Student: The target is the ArnR1-like winged helix-turn-helix domain-containing protein from Geoglobus ahangari: MLSGNALKVLNLINENVNEFEKLRKSTRLPEKILSGIIEELKNGEFIVEEGNSYKITKKGIEELKKLKI

The starting nanobody is: QVQLVESGGGLVQAGGSLRLSCAASGSIFFLLVMGWYRQAPGKQREVVATSIGTLILKYADSVKGRFTISRDNDKNTVDLQMNNLKPEDTADYYCRALDLDPDGSEYHYWGQGTQVTVSS

Co-folded model of the target and the binder:
């Protein structure tokens, strides 16, 4: 289970807020914290890095769909 | 500090359409699961549709194919397009948002509601 901050970052990447600096601004997370979340998402294969941006994977989309409300 | 205000309700004939809108002040799309719920007289409140941004999480079976949840592009609103309305859709409609803090604690916000009445 991804943390709440990791889920928010994953959702932002899915909504094309998909560069590190844009994510910093949108989340207001400290840079080291955001870097750790990005590595968590990459290591879990929820995102891939392409150039200076991130893209959500099919696995990432499935993880977002686990949210219940 | 999310505040939700619904609009767009009213009286419509069966087969007609309405578009509900929810303005979310104090939020941005990355924060929230957002959705629409409804409550008919004498019934429990039920989920109609939920989403995160443009990713649709759920539609109630009774509204699939007739209702569409969407976000406006650069606006801080979430809408519910309701087509082919039936008298059974008569209810108070509520906008809802969910925010998560880093430890996963849930914060739930509700709007005041907007009435939809579908006459036969």
């Amino acid at each position: 289970m991804l943390s709440g901050n990791a889920l928010k970052v994953l959702n932002l990447i899915n909504e094309n807020v998909n560069e590190f600096e844009k994510l910093r601004k949108s989340t207001r997370l400290p840079e080291k914290i955001l870097s750790g979340i990005i590595e968590e998402l990459k290591n879990g294969e929820f995102i891939v890095e392409e150039g200076n941006s991130y893209k959500i994977t099919k696995k990432g989309i499935e993880e977002l769909k686990k949210l219940k409300i | 500090q999310v505040q939700l205000v619904e609009s767009g309700g009213g009286l419509v004939q069966a087969g007609g359409s309405l578009r509900l809108s929810c303005a979310a002040s104090g939020s941005i799309f990355f924060l929230l699961v957002m959705g629409w719920y409804r409550q008919a007289p004498g019934k429990q409140r039920e989920v109609v549709a939920t989403s995160i941004g443009t990713l649709i999480l759920k539609y109630a079976d009774s509204v699939k194919g007739r209702f569409t949840i969407s976000r406006d592009n650069d606006k801080n609103t979430v809408d519910l397009q309701m087509n082919n309305l039936k008298p059974e859709d008569t209810a108070d409609y509520y906008c809802r948002a969910l925010d998560l803090d880093p430890d996963g604690s849930e914060y739930h916000y509700w709007g005041q509601g907007t009435q939809v009445t579908v006459s036969s």

Where do they meet?

Tutor: Numbering each chain sequentially, binder V33, Y37, T50, R96 and L98 surround the target's final residue, I69. CDR1 and CDR3 meet target K8, while CDR2 reaches target N11, E15 and K65. All structures and outcomes here are computed predictions, with no binding measurements behind them.

Student: What does the first trial, F30I/T54R/P102V, do?

Tutor: Predicted binding is reduced. Originally, F30 rests against target K8, T54 hydrogen-bonds to target E15, and P102 touches target N5. The variant has no reliable pose, so its contacts are unknown.

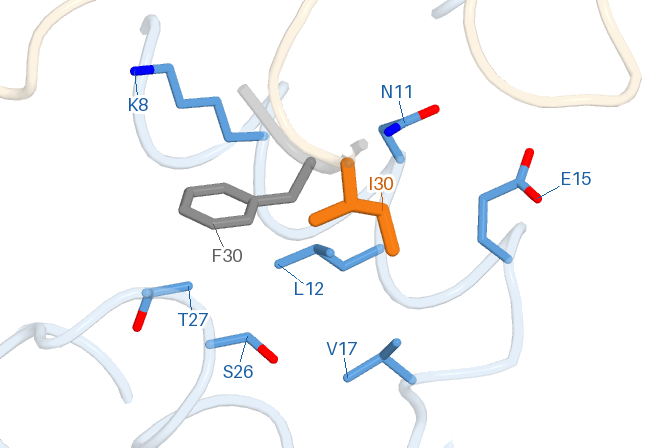
F30I overlaid on the earlier pose, with the old side chain gray, the new one orange, and target residues including K8 and N11 blue. Dashes in these pictures mark polar contacts in a single prediction; the discussion ignores those that don't recur across predictions.

Student: And F30Y/L55D/L100F?

Tutor: The calculation disfavors it, so the start remains the incumbent. The mutations alter residues contacting target K8 and K65, but no dependable pose shows which matters.

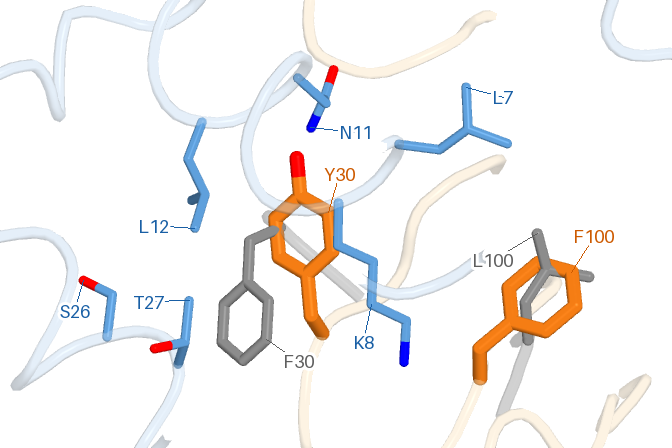
F30Y/L100F overlaid on the earlier pose, near target L7, K8 and N11.

Student: What about F29L/G53S/H108Y?

Tutor: Predicted binding is improved, making this the incumbent. S53 adds a hydroxyl that hydrogen-bonds to target N11 and E15, which glycine only grazes, and Y108 gains packing against target I69. Binder position 29 makes no lasting contact either way. The pose shifts and D99 loses its salt bridge to target K8, so credit is hard to assign.

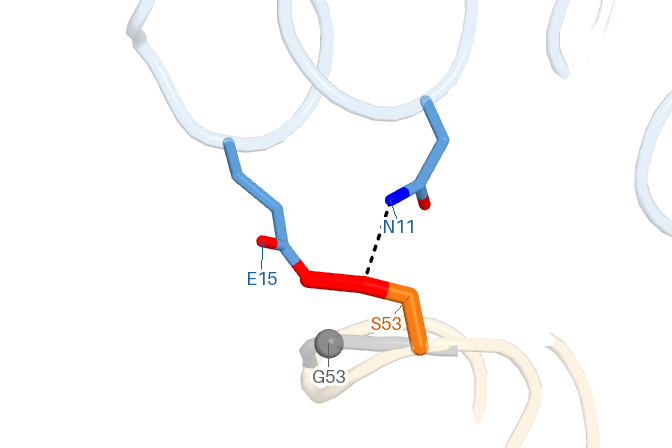
G53S with target N11 and E15.

Student: How does F30D/L32N/L98F fare?

Tutor: It is strongly disfavored by the calculation, with no trustworthy pose. In the incumbent, F30 and L32 cover target K8, N11 and L67, and L98 meets target I69. The polar replacements may sacrifice that nonpolar cover.

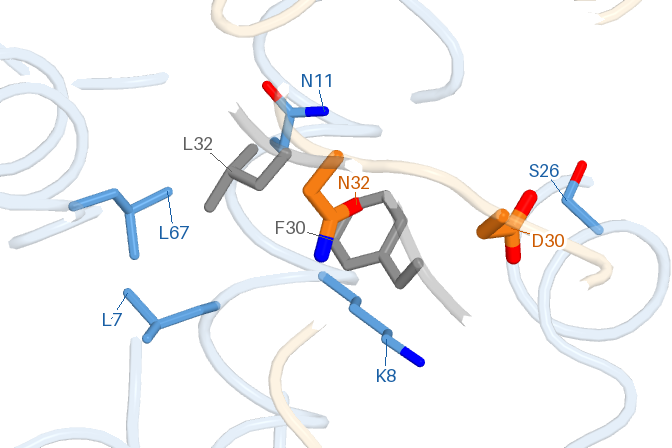
F30D/L32N near target K8, N11 and L67.

Student: And F30I/V33I?

Tutor: Predicted binding is greatly reduced, and placement is uncertain. Isoleucine may poorly replace the flat ring against target K8 and N11, or crowd target I69 where valine fits.

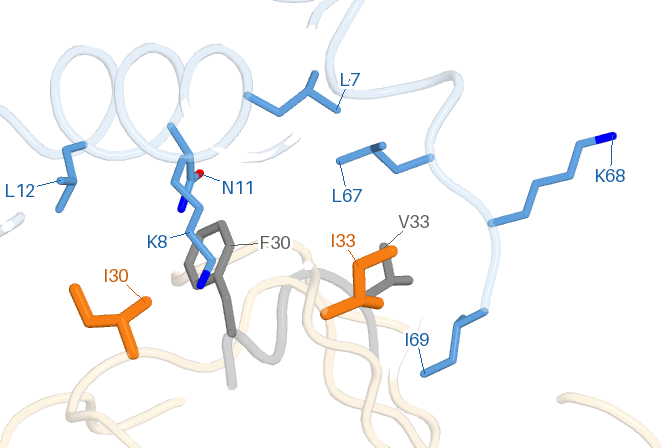
F30I/V33I near target K8, N11 and I69.

Student: What happens with T54D/L98V/G104P?

Tutor: The calculation strongly disfavors it and settles on no pose. Aspartate could repel target E15, threonine's hydrogen-bond partner, although shorter packing against target I69 or a stiffer CDR3 could also contribute.

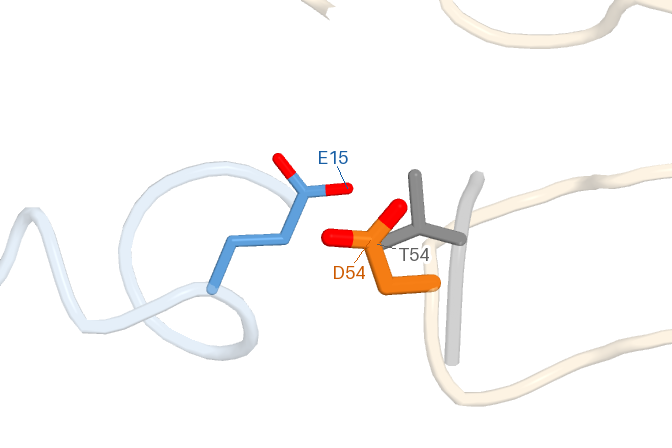
T54D beside target E15.

Student: What about L55T/K58E?

Tutor: Predicted binding is greatly improved, and this becomes the incumbent. K58 only brushes target K65, whereas E58 forms a salt bridge with target K68. Reversing the charge plausibly suits this lysine-rich patch. Meanwhile, T55 gives up leucine's packing against target N14 and E15, and S53 switches its hydrogen bonding to target N14.

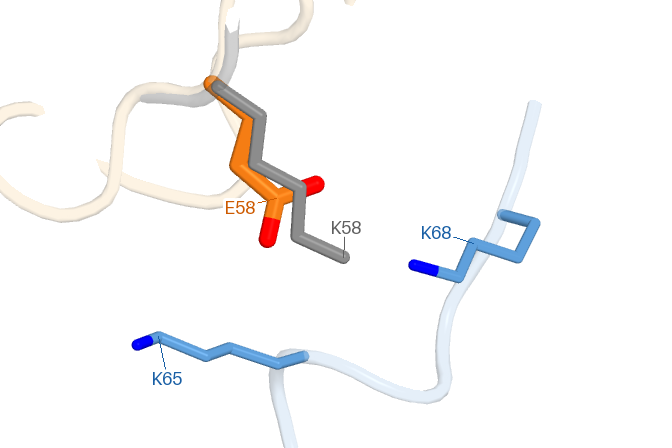
K58E with target K65 and K68.

Student: And I56Y/E58Q/P102Q?

Tutor: This trial is strongly disfavored by the calculation. Y56 gains a hydrogen bond to target N14 but loses isoleucine's contact with target L64. Neutral Q58 drops the salt bridge, and Q102 lacks proline's backbone hydrogen bond to target G4. The losses apparently outweigh the gains.

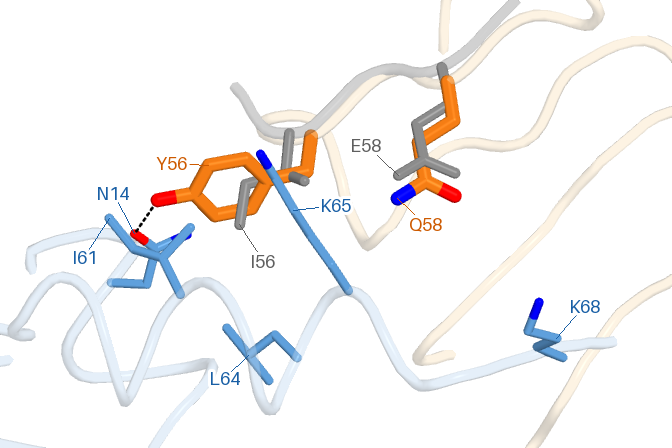
I56Y/E58Q near target N14, L64, K65 and K68.

Student: How does G35S/R96N do?

Tutor: Predicted binding is sharply reduced, without a reliable pose. R96 lies against target I69 and hydrogen-bonds to its backbone. Asparagine may be too short for that, and serine may crowd the space beside it.

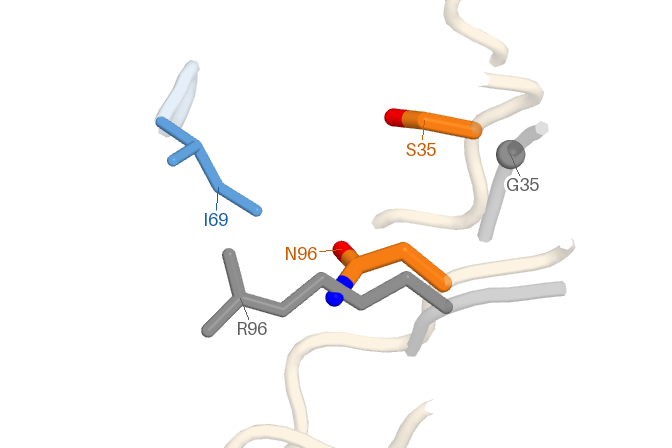
G35S/R96N around target I69.

Student: And V33W/G35W/I52F?

Tutor: The calculation heavily disfavors it. V33 already contacts target L67 and I69, and I52 contacts target L64 and K65. Three aromatic replacements may overfill the space, though no dependable pose confirms this.

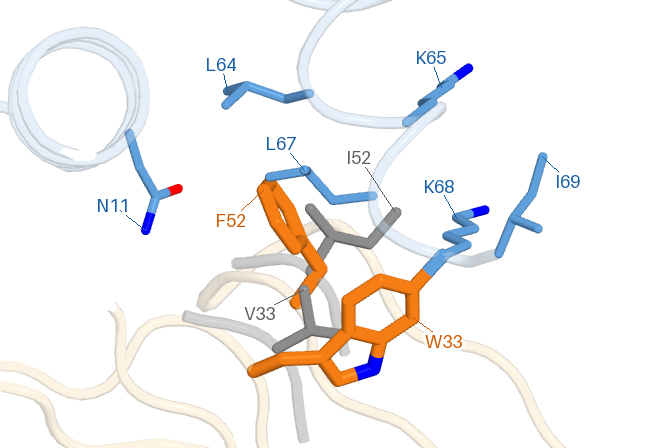
V33W/I52F near target L64, K65, L67 and I69.

Student: What does L100I/D103S/Y107V do?

Tutor: Predicted binding is improved, giving a new incumbent. Where leucine touches target G4 and L7, I100 touches target G4, N5 and K8, and its backbone hydrogen-bonds to that lysine. S103 and V107 make no persistent contact, but binder L29 now reaches target S26, T27 and R28. The benefit may come from resettled loops.

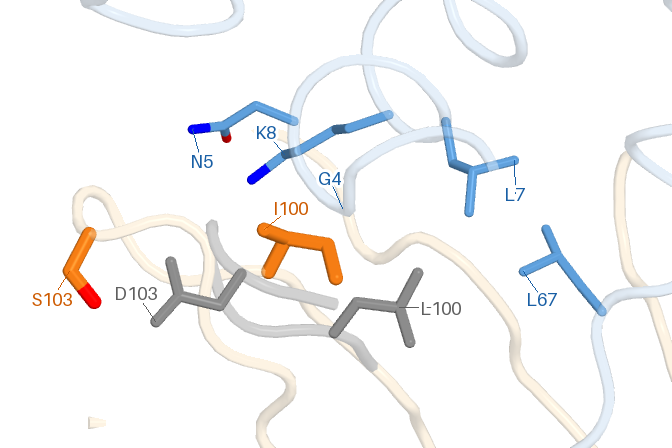
L100I/D103S near target G4, N5, L7 and K8.

Student: And L29Q/D99E?

Tutor: Here predicted binding is reduced. Q29 loses the packing against target S26 through R28, and E99 loses the incumbent's salt bridge with target K8. Glutamate keeps the charge, so side-chain length probably matters to that pairing.

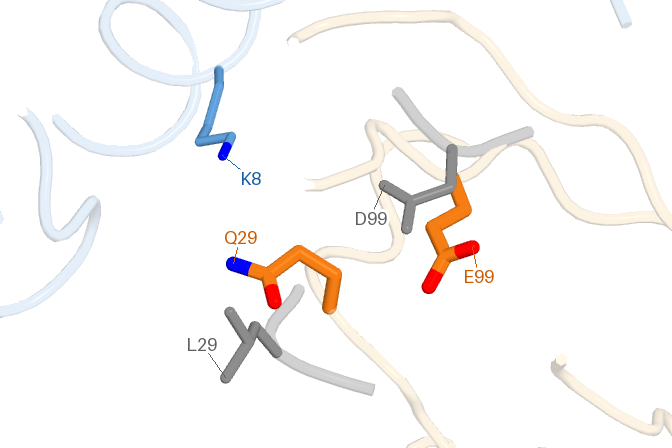
L29Q/D99E near target K8, with the old binder overlaid on the new pose.

Student: What about E58D/R96Y/G104S?

Tutor: It is strongly disfavored by the calculation. D58 still pairs with target K68, but Y96 touches target I69 without arginine's hydrogen bond. The pose also shifts, and binder L29 loses its packing. Either loss could contribute.

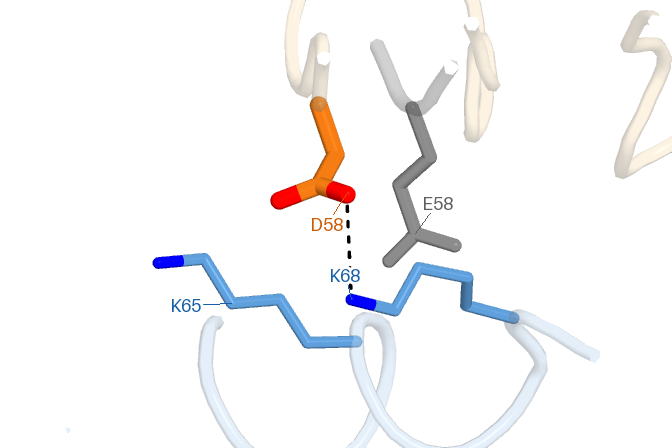
E58D with target K65 and K68.

Student: How does G35P/G104Y/Y108F fare?

Tutor: Predicted binding is greatly reduced, with no convincing pose. All three original residues only graze the target, so contacts explain little. Replacing the glycines might strain the binder's backbone.

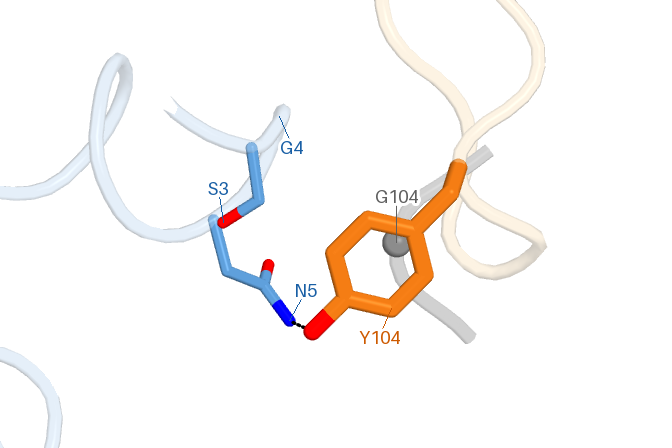
G104Y near target S3, G4 and N5.

Student: And I28S/L31I/E106G?

Tutor: The calculation favors it, and it becomes the incumbent. S28 just brushes target K8, while positions 31 and 106 have no steady contact before or after. The effect looks indirect: the backbone of binder S27 gains a hydrogen bond to target R28, and Y108 regains packing against target I69.

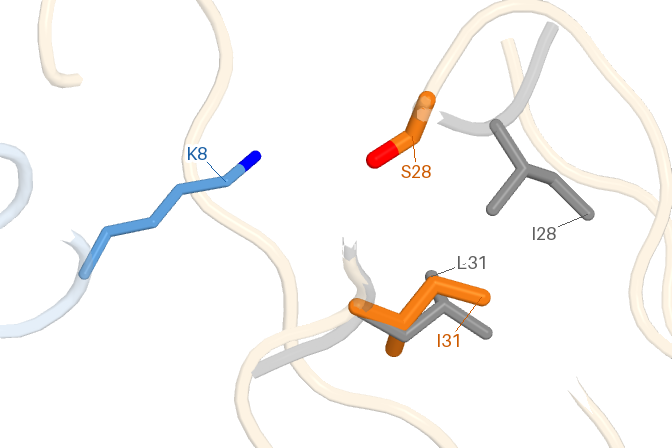
I28S/L31I near target K8.

Student: What happens with L29F/I100L/Y108H?

Tutor: Predicted binding is greatly reduced on restoring these starting residues. F29 leaves target S26 and R28, and L100 exchanges target G4, N5 and K8 for L7. H108 still touches target I69, which suggests, without isolating them, that the other two mutations matter more.

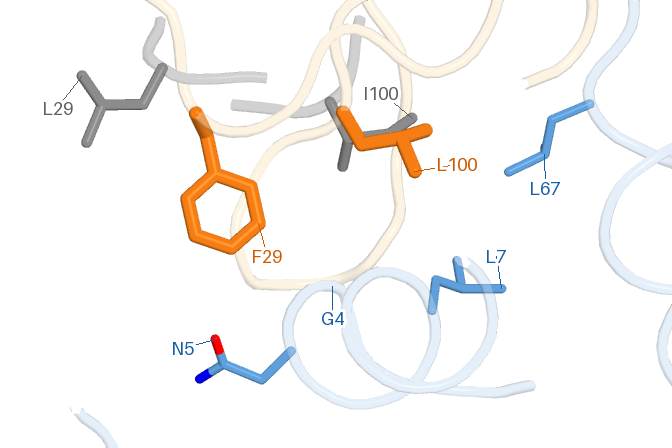
L29F/I100L near target G4, N5 and L7, with the old binder overlaid on the new pose.

Student: And V33W/M34Y?

Tutor: The calculation strongly disfavors it. W33 keeps valine's partners and adds packing against target K68 and a hydrogen bond to target L67's backbone, while Y34 makes no lasting contact. However, binder S27 and F30 lose their backbone hydrogen bonds to target R28 and K8. The extra bulk may displace CDR1.

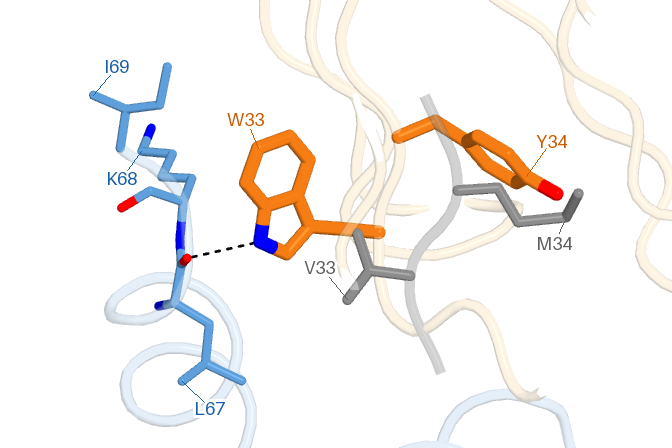
V33W/M34Y near target L67, K68 and I69.

Student: Which design is best overall?

Tutor: The one carrying I28S/F29L/L31I/G53S/L55T/K58E/L100I/D103S/E106G/Y107V/H108Y. Its predicted binding is greatly improved over the start, and its interface is modelled with confidence. Its sequence is: QVQLVESGGGLVQAGGSLRLSCAASGSSLFILVMGWYRQAPGKQREVVATSISTTILEYADSVKGRFTISRDNDKNTVDLQMNNLKPEDTADYYCRALDIDPSGSGVYYWGQGTQVTVSS

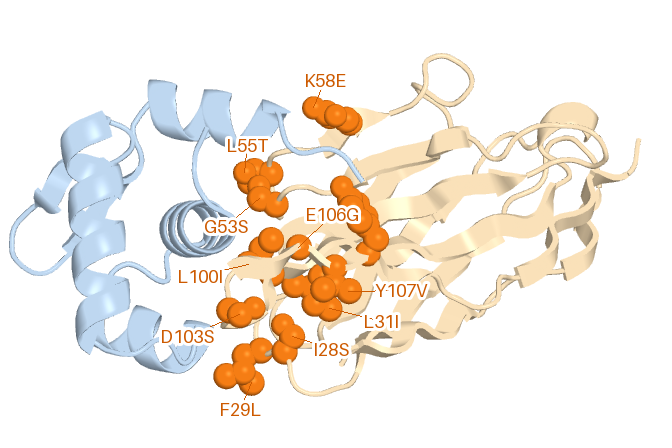
The final complex, with the target pale blue, the binder pale orange, and side chains differing from the start as orange spheres.

Student: So what does this target want from a binder?

Tutor: The predictions favor enclosing target I69 with compact V33 and T50, aromatic Y37 and Y108, and a long R96 that hydrogen-bonds to its backbone. Along the target helix from G4 to E15, they favor nonpolar F30, L32 and I100, with small hydroxyl side chains at binder 53 and 54 for target N14 and E15. Acidic E58 and D99 pair with target K68 and K8. Binder I52 and I56 cover target L64 and K65, and binder L29 reaches target S26 and R28.

They disfavor designs that add bulk at binder 33 or 35, replace F30 or R96, put a charge at 54, or remove the acid at 58. Every trial combines mutations, so these preferences for individual positions remain inferences.